User: The target is L-threonylcarbamoyladenylate synthase from Bacteroidota.

Target sequence: MQNEINDCLKVLKTGGVILFPTDTIWGLGCDATDQNAVNKVFDLKKRDKQKPLVILLYDENRLFDYVKDVPDVAFDLIELSDAPLTIIYSNAKNLAAEVIADDGSVAIRICKSDACSEVLKRFRKPIVATSANFSNKKAPADFNDISPDLIEKVDFVYNSEYYNTNKKPSQIIKINNDSTFKIIRS

Starting minibinder: MNLLEILEKVAEMSPDDFREYLALFELDMIEMLRERDWDDEDRQRIIKEFKVFMRLVRQAHRSYMEERQ

Predicted complex (target, then binder):
């Protein structure tokens, strides 16, 4: 179990793709700053690159590394949120181009769930998290619904016996440059 | 009602309804602080969290009004 985290980090640091539990569902992940790793995730999913990925981060204080101007309202939302929350920020930086939308925005979720927090905390960089399915297929509800063909193509898989995930999708808010915000999914 | 449900509700209010709704939040907080003998640390934490909540509520309403202009 402890060796599992070390093996996962080694795969992330070398540009590999992982299958891991999150605060929502099991996800495909990689180093969000590594362009080659992100391209592997898109290729594996056969996903349209115009649909941006969500990235996970443990420490909200590291948001300043990846967003040029983090509005104060973001920290208020993170502090008071009682459910998984994805915030779309403007003016992304220091990320693989493929996780940044055409308008320069990026979707980030601060995740401190026991399911993935140790990897996120120790990696200290953002990790891509997208549903563990091929494009045009239904997102799997749990590990046993994940295609064996997809599992075969990833570089590391967490042990499914140790982790439960929350099946409810995250809430989504977009924050504009002027600190106004719009609720996309509640 | 969770946070985002509240923010959605207040975002769509008229300015008059919003002002009245804010007043009810403030009265409810005052009553909550008076109902129990909170220690100083819990009282301060509750007040701080309420201030953050009210800031978000005002920003949600402002965001909607600016989008509609």
């Amino acid at each position: 179990m402890q060796n599992e985290i070390n093996d996962c980090l080694k795969v992330l640091k070398t540009g590999g793709v992982i299958l891991f539990p999150t605060d929502t569902i099991w996800g495909l992940g990689c180093d969000a700053t590594d362009q080659n790793a992100v391209n592997k995730v898109f290729d594996l999913k056969k996903r349209d690159k115009q649909k941006p990925l969500v990235i996970l981060l443990y420490d909200e204080n590291r948001l300043f590394d990846y967003v040029k101007d983090v509005p104060d309202v973001a920290f208020d939302l993170i502090e008071l949120s009682d459910a998984p929350l994805t915030i779309i920020y403007s003016n992304a930086k220091n990320l693989a181009a493929e996780v940044i939308a055409d308008d320069g925005s990026v979707a980030i979720r601060i995740c401190k769930s026991d399911a993935c927090s140790e990897v996120l905390k120790r990696f200290r960089k953002p990790i891509v998290a997208t549903s563990a399915n091929f494009s045009n297929k239904k997102a799997p509800a749990d590990f046993n619904d994940i295609s064996p063909d997809l599992i075969e193509k990833v570089d590391f898989v967490y042990n499914s016996e140790y982790y439960n995930t929350n099946k409810k999708p995250s809430q989504i808010i977009k924050i504009n440059n002027d600190s106004t915000f719009k609720i996309i999914r509640s | 009602m969770n946070l985002l449900e509240i923010l959605e509700k207040v975002a769509e209010m008229s300015p008059d309804d919003f002002r009245e709704y804010l007043a009810l939040f403030e009265l409810d907080m005052i009553e909550m602080l008076r109902e129990r003998d909170w220690d100083d640390e819990d009282r301060q934490r509750i007040i701080k969290e309420f201030k953050v909540f009210m800031r978000l509520v005002r920003q949600a309403h402002r965001s909607y009004m600016e989008e509609r202009q």

All structures and outcomes here are computed rather than measured, with each effect judged by comparing the scores of predicted interfaces.

What does Leu56→Lys do in the binder?

Model: Leu56, in helix 3, rests against the target's Asp76, Leu77 and Leu80. The mutant scores far below the starting design, which remains the reference. No reliable pose emerges, but a charged side chain probably suits the two target leucines poorly.

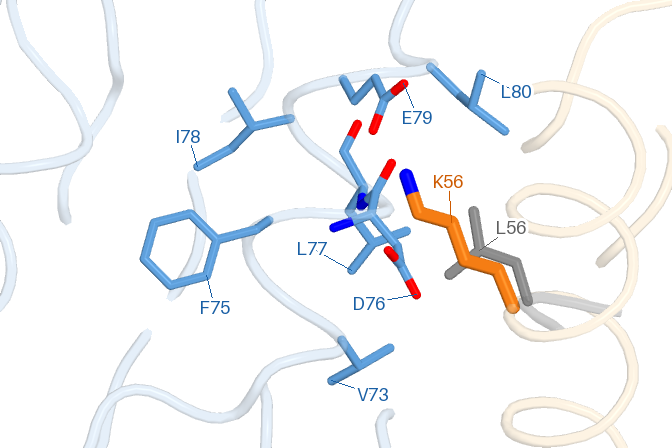
Leu56→Lys is overlaid on the earlier pose, with the old side chain gray, the new one orange and target residues, including Asp76, Leu77 and Leu80, blue. The close-ups each come from a single predicted structure, whose polar contacts are dashed; the text goes by what most predictions agree on, which may be fewer bonds.

User: What about Leu56→Met, against those same three target residues?

Model: The modelled interaction gets much weaker, and the binder cannot be placed with confidence. Methionine is hydrophobic too, so leucine's branched shape may matter here.

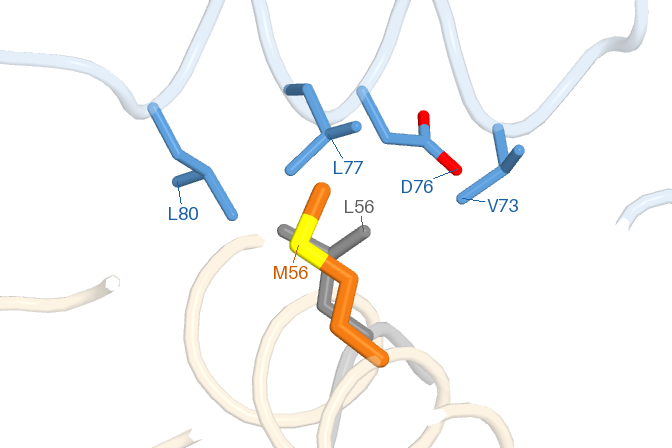
Leu56→Met is shown with target Val73, Asp76, Leu77 and Leu80.

User: And Leu56→Phe, at the same patch?

Model: It is a far poorer predicted binder than the reference, again without a dependable pose. The rigid ring may be too bulky to fit against the target helix.

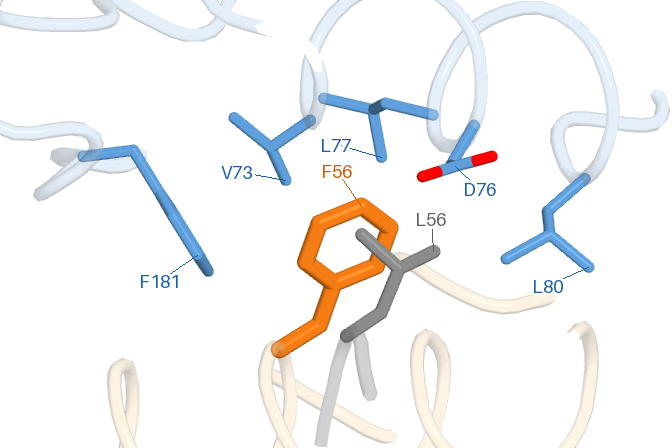
Leu56→Phe appears beside target Asp76, Leu77, Leu80 and Phe181.

User: How does Leu3→Ala + Ala60→Glu fare?

Model: Leu3, in helix 1, touches target Leu80, while Ala60, in helix 3, meets target Phe181. The pair is far inferior by the score, and its placement is uncertain. Trimming a hydrophobic contact or putting a charge beside an aromatic ring could each be responsible.

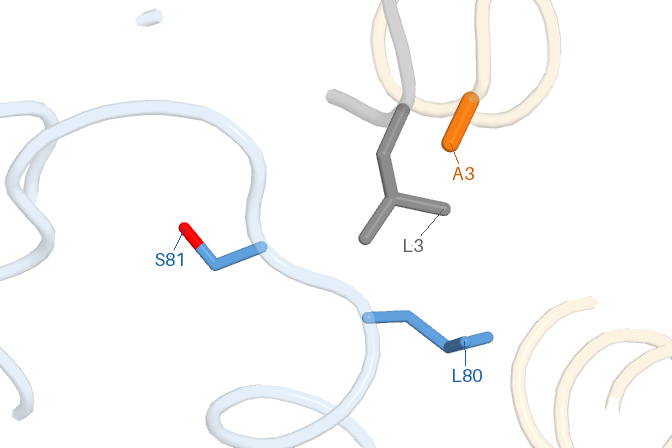
Leu3→Ala is laid onto the earlier pose near target Leu80 and Ser81.

User: What happens with Gln59→Arg + Arg62→Tyr?

Model: Both lie in helix 3. Gln59 hydrogen-bonds to the backbone of target Ser179 and leans on Phe181, whereas Arg62 has no steady partner. The mutant scores about level with the reference and is not kept. Arg59 preserves both interactions and adds packing against Ser179, and Tyr62 stays unengaged, so arginine seems simply to take over glutamine's job.

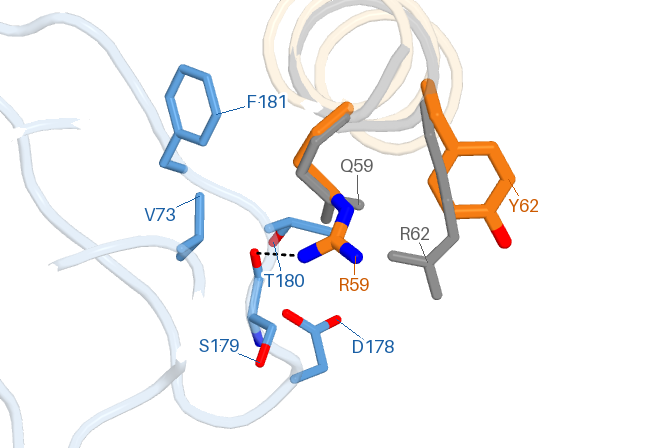
Gln59→Arg + Arg62→Tyr is shown with target Val73, Ser179 and Phe181.

User: What does Leu56→Arg give?

Model: This replaces the leucine lying against target Asp76, Leu77 and Leu80, and the mutant scores far below the reference. There is no trustworthy pose to inspect. Arginine could in principle pair with Asp76, but that apparently cannot make up for leucine's fit.

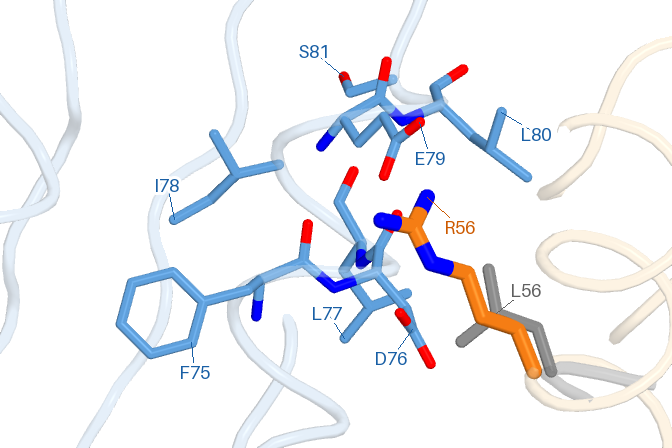
Leu56→Arg is superimposed on the earlier pose beside target Asp76, Leu77 and Leu80.

User: How about Asn2→Gln + Ala60→Met?

Model: Asn2, in the binder's opening loop, only grazes target Asp82 and Gln171, and Ala60 touches target Phe181. The modelled interaction is essentially unchanged, so the reference stays. Gln2 settles against Asp82, and Met60 reaches target Ile183 as well as Phe181. Binder Tyr64 gains contact with target Lys182, but binder Leu7 loses Phe181, so gains and losses may cancel.

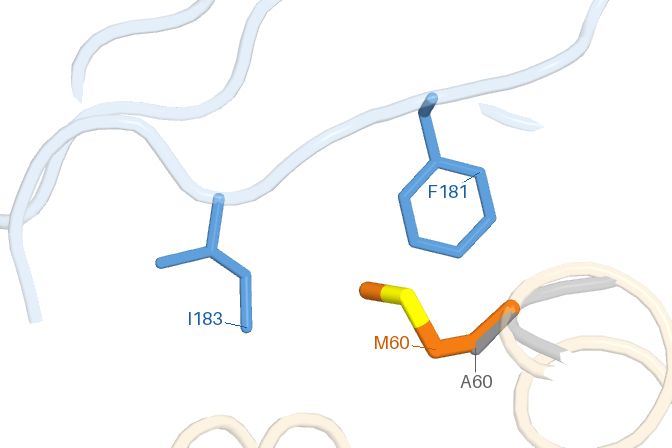
Ala60→Met is drawn with target Phe181 and Ile183.

User: What is the effect of Leu4→Val?

Model: Leu4, in helix 1, sits against target Gln171, Ile173, Ile183 and Ser186. The mutant scores above the reference and replaces it. Val4 retains all four partners, while binder Asn2 gains a hydrogen bond to Gln171 and the backbone of binder Leu3 gains one to target Asp82. The shorter side chain plausibly lets this end of the binder settle closer.

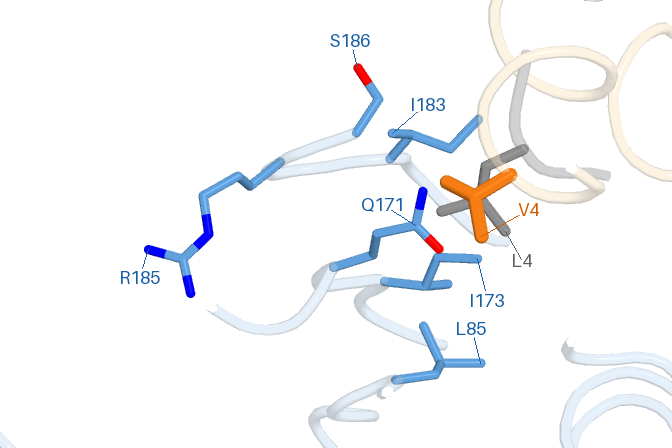
Leu4→Val appears among target Gln171, Ile173, Ile183 and Ser186.

User: And Phe53→Gln + Tyr64→Phe?

Model: These helix 3 residues make only glancing contact, Phe53 with target Leu80 and Tyr64 with target Lys182 and Ile183. The result is a poorer predicted binder. Gln53 still brushes Leu80, and Phe64 has no lasting contact. Binder Leu3 loses its bond to target Asp82, and binder Glu49 loses contact with Leu80. Phe53 might support the binder's fold, or the tyrosine hydroxyl might matter, but the two effects cannot be separated.

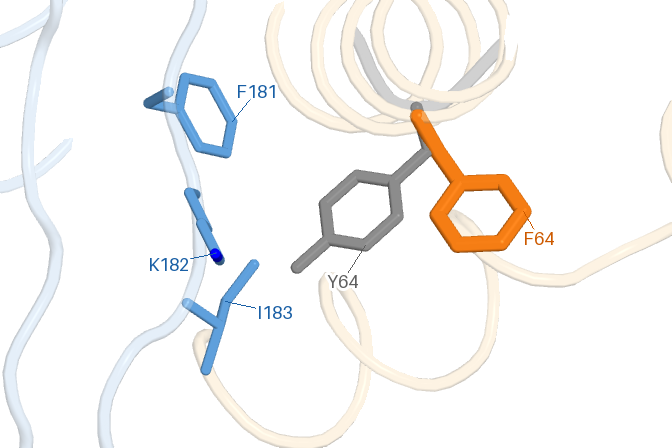
Tyr64→Phe is shown near target Phe181, Lys182 and Ile183.

User: What comes of Arg55→Gln + Leu56→Val?

Model: Arg55 forms a salt bridge with target Asp76, next to Leu56 on its patch of Asp76, Leu77 and Leu80. The modelled interaction gets weaker. Gln55 has no steady partner, and Val56 no longer reaches Leu77. Binder Leu3, Val4 and Glu49 also lose their respective links to target Asp82, Ile173 and Leu80. Both the missing charge and the shorter reach could contribute.

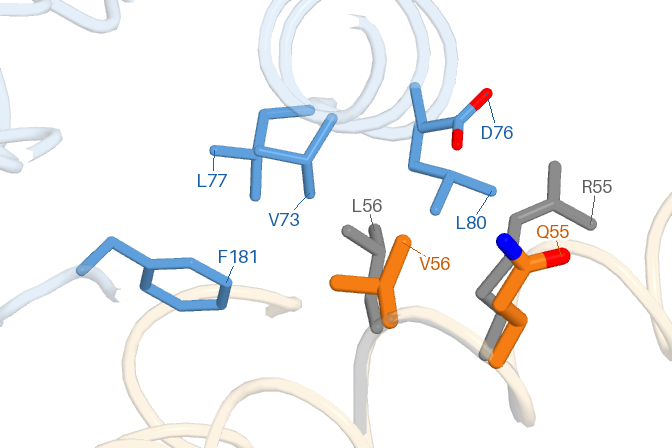
Arg55→Gln + Leu56→Val is drawn with target Asp76, Leu77 and Leu80.

User: How does Asn2→Thr + Asp28→Ala compare?

Model: Asn2 now hydrogen-bonds to target Gln171, while Asp28, in helix 2, has no stable target contact. The mutant is superior by the score, and both changes carry forward. Thr2 keeps the bond and also nestles against target Asp82, whereas Ala28 remains out of contact. That points toward threonine, although neither change is tested alone.

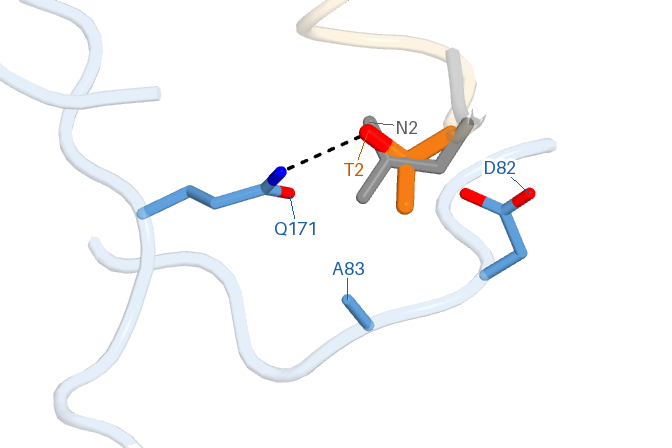
Asn2→Thr appears with target Asp82, Ala83 and Gln171.

User: What about Gln59→Leu + Ala60→Val?

Model: In the reference, Gln59 touches target Val73 and Phe181 and bonds to the Ser179 backbone, and Ala60 also meets Phe181. The modelled interaction gets stronger, making this the new reference. Leu59 gives up the hydrogen bond and lies against target Val73, Thr180 and Phe181, with Val60 still on Phe181. Binder Tyr64 and Glu67 gain packing against target Lys182, though binder Leu56 loses target Leu80. More hydrophobic cover around Phe181 probably outweighs the losses.

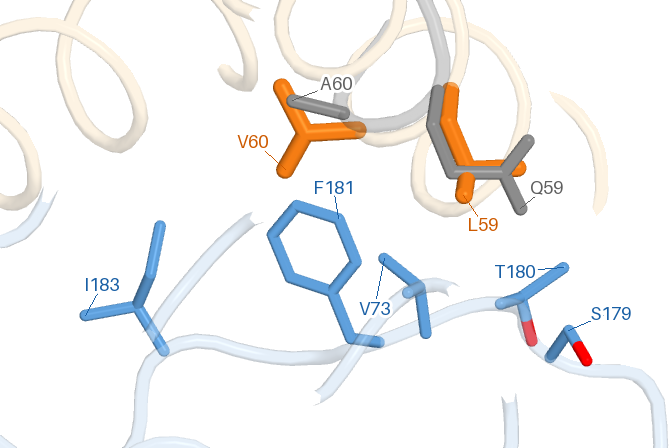
Gln59→Leu + Ala60→Val is shown beside target Val73, Ser179, Thr180 and Phe181.

User: What does Lys48→His do?

Model: Lys48, in helix 3, makes a salt bridge with target Glu79. The mutant is a better predicted binder and becomes the reference. His48 hydrogen-bonds to the same glutamate. A less flexible side chain may be easier to hold in place, but the contacts alone do not explain the gain.

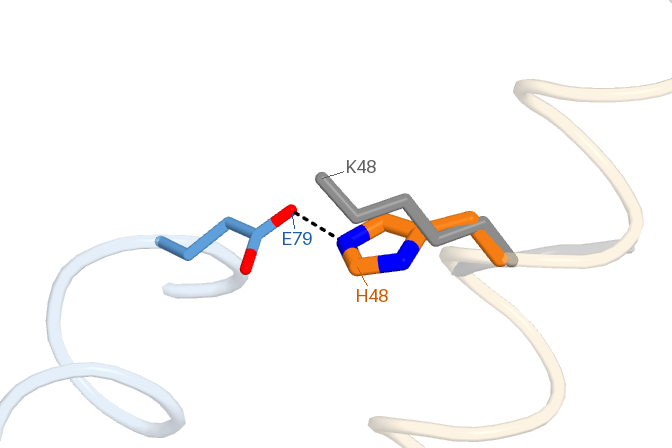
Lys48→His is drawn with target Glu79.

User: And Glu66→Arg?

Model: Glu66, late in helix 3, sits near target Asp178, another negative charge. The score hardly moves, and the change is not adopted. Arg66 does form a salt bridge with Asp178 and touches target Thr180. Water may screen charges at this edge of the interface, leaving the pairing with little value.

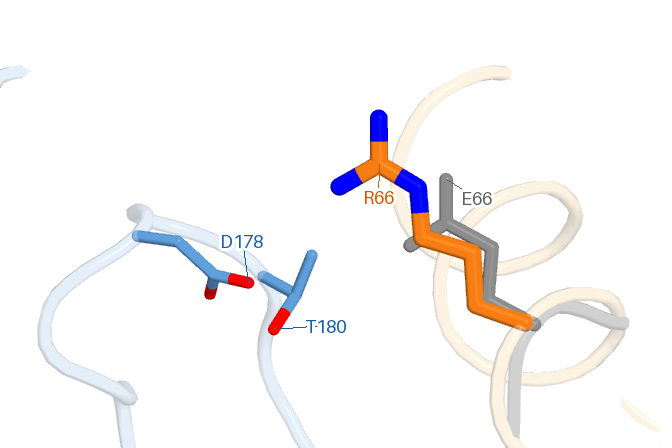
Glu66→Arg appears beside target Asp178 and Thr180.

User: How does Ser63→Glu fare?

Model: Ser63, in helix 3, touches target Thr180 and hydrogen-bonds to the backbone of target Phe181. The mutant scores far below the reference. Glu63 holds neither contact, and binder Val4, Glu8 and Tyr64 lose their packing against target Ile173, Ile183 and Lys182, respectively. Glutamate is probably too long to reproduce serine's close approach to the strand.

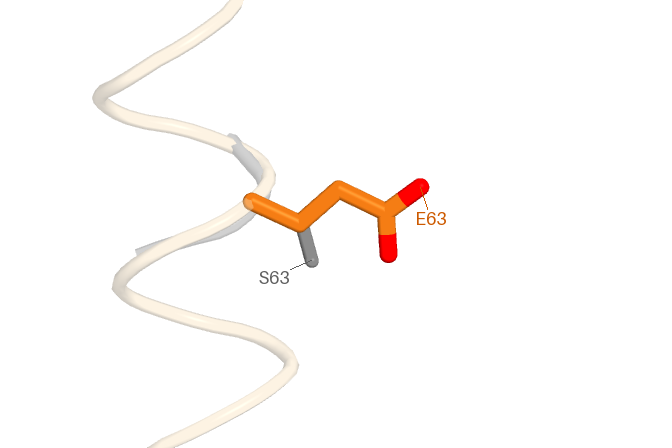
Ser63→Glu is shown with the old binder laid onto the new pose and no target residue near enough to draw.

User: What happens with Asp42→Glu + Ser63→Glu?

Model: Asp42, in helix 3, has no regular target partner, while Ser63 engages target Thr180 and Phe181 as before. This mutant is inferior to the reference by the score. Glu42 stays unengaged, and Glu63 touches Thr180 but lacks the backbone bond. Binder Glu8 loses target Ile183, and binder Glu66 no longer sits by target Asp178. Both Glu63 mutants lack serine's hydrogen bond, a likely shared cause, though why this one suffers less is unclear.

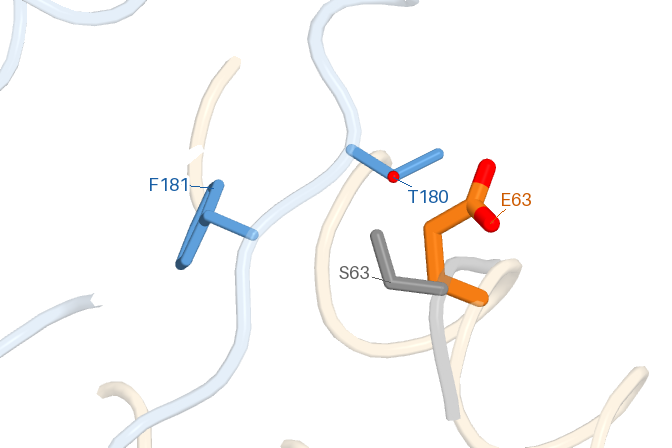
Ser63→Glu is drawn with target Thr180 and Phe181.

User: What about Glu49→Arg?

Model: Glu49, in helix 3, leans on target Leu80. The mutant is a comparable predicted binder, and the reference stands. Arg49 keeps that contact, while binder Val4 loses target Ile173. Since either charge serves, the contact probably relies on the side chain's carbon stem.

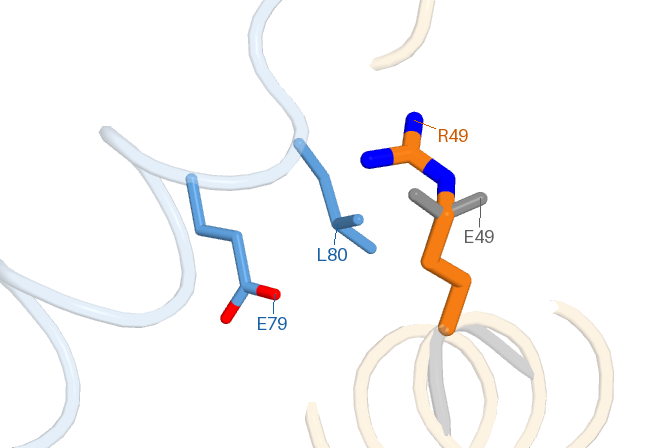
Glu49→Arg appears near target Glu79 and Leu80.

User: And Val60→Ala?

Model: Val60 rests on target Phe181, and this change restores the starting residue. The modelled interaction stays about the same, so valine is retained. Ala60 still meets Phe181, although binder Tyr64 loses its contact with target Lys182 and its hydrogen bond to the backbone of target Ile183. This suggests that Leu59 supplies most of the benefit of the earlier paired change.

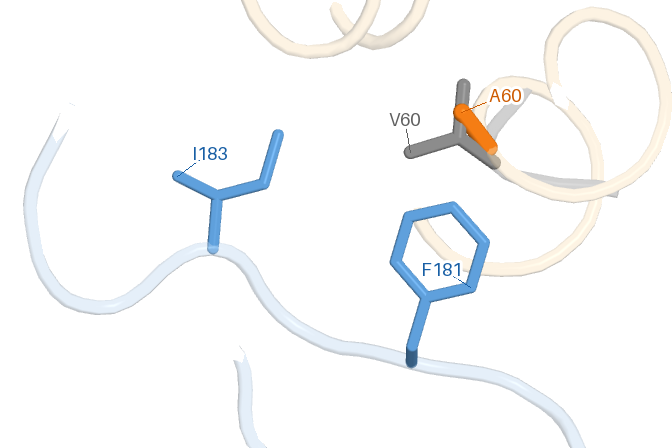
Val60→Ala is shown with target Phe181 and Ile183.

User: Which design is best overall?

Model: It carries Asn2→Thr + Leu4→Val + Asp28→Ala + Lys48→His + Gln59→Leu + Ala60→Val. It scores far above the start, and its interface is predicted with confidence.

Final sequence: MTLVEILEKVAEMSPDDFREYLALFELAMIEMLRERDWDDEDRQRIIHEFKVFMRLVRLVHRSYMEERQ

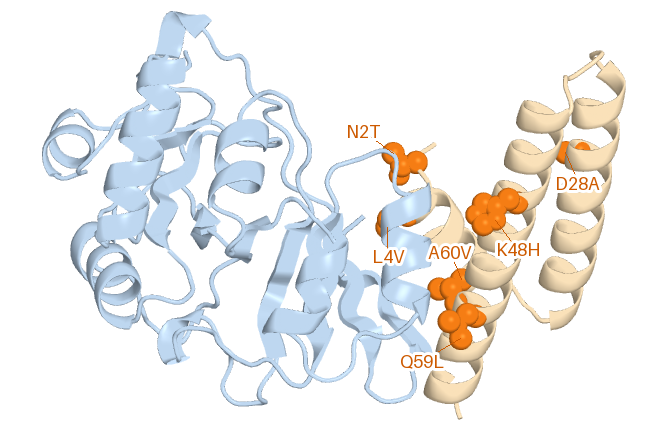
The whole final complex shows the target in pale blue, the binder in pale orange and the side chains that differ from the start as orange spheres.

User: What does this target want from a binder?

Model: The predictions favor closely fitted hydrophobic side chains across the target's helix and neighboring strands. On the binder, that means Leu56 against target Leu77 and Phe181, with Leu7, Leu59 and alanine or valine at position 60 also surrounding Phe181. Binder Leu3 and Val52 cover target Leu80, and a compact Val4 fits against target Ile173 and Ile183.

Around that core they favor polar links, especially a small serine at binder position 63 bonding to the target backbone. Binder Thr2, His48, Arg55 and Glu67 pair with target Gln171, Glu79, Asp76 and Lys182, respectively, though of these only His48 is tested alone. Reversing the charge at binder position 49 or 66 brings no clear predicted gain.

The predictions argue against lysine, arginine, methionine or phenylalanine at binder position 56, and against glutamate at 63. They also disfavor Leu3→Ala + Ala60→Glu, Phe53→Gln + Tyr64→Phe and Arg55→Gln + Leu56→Val, each judged only as a pair.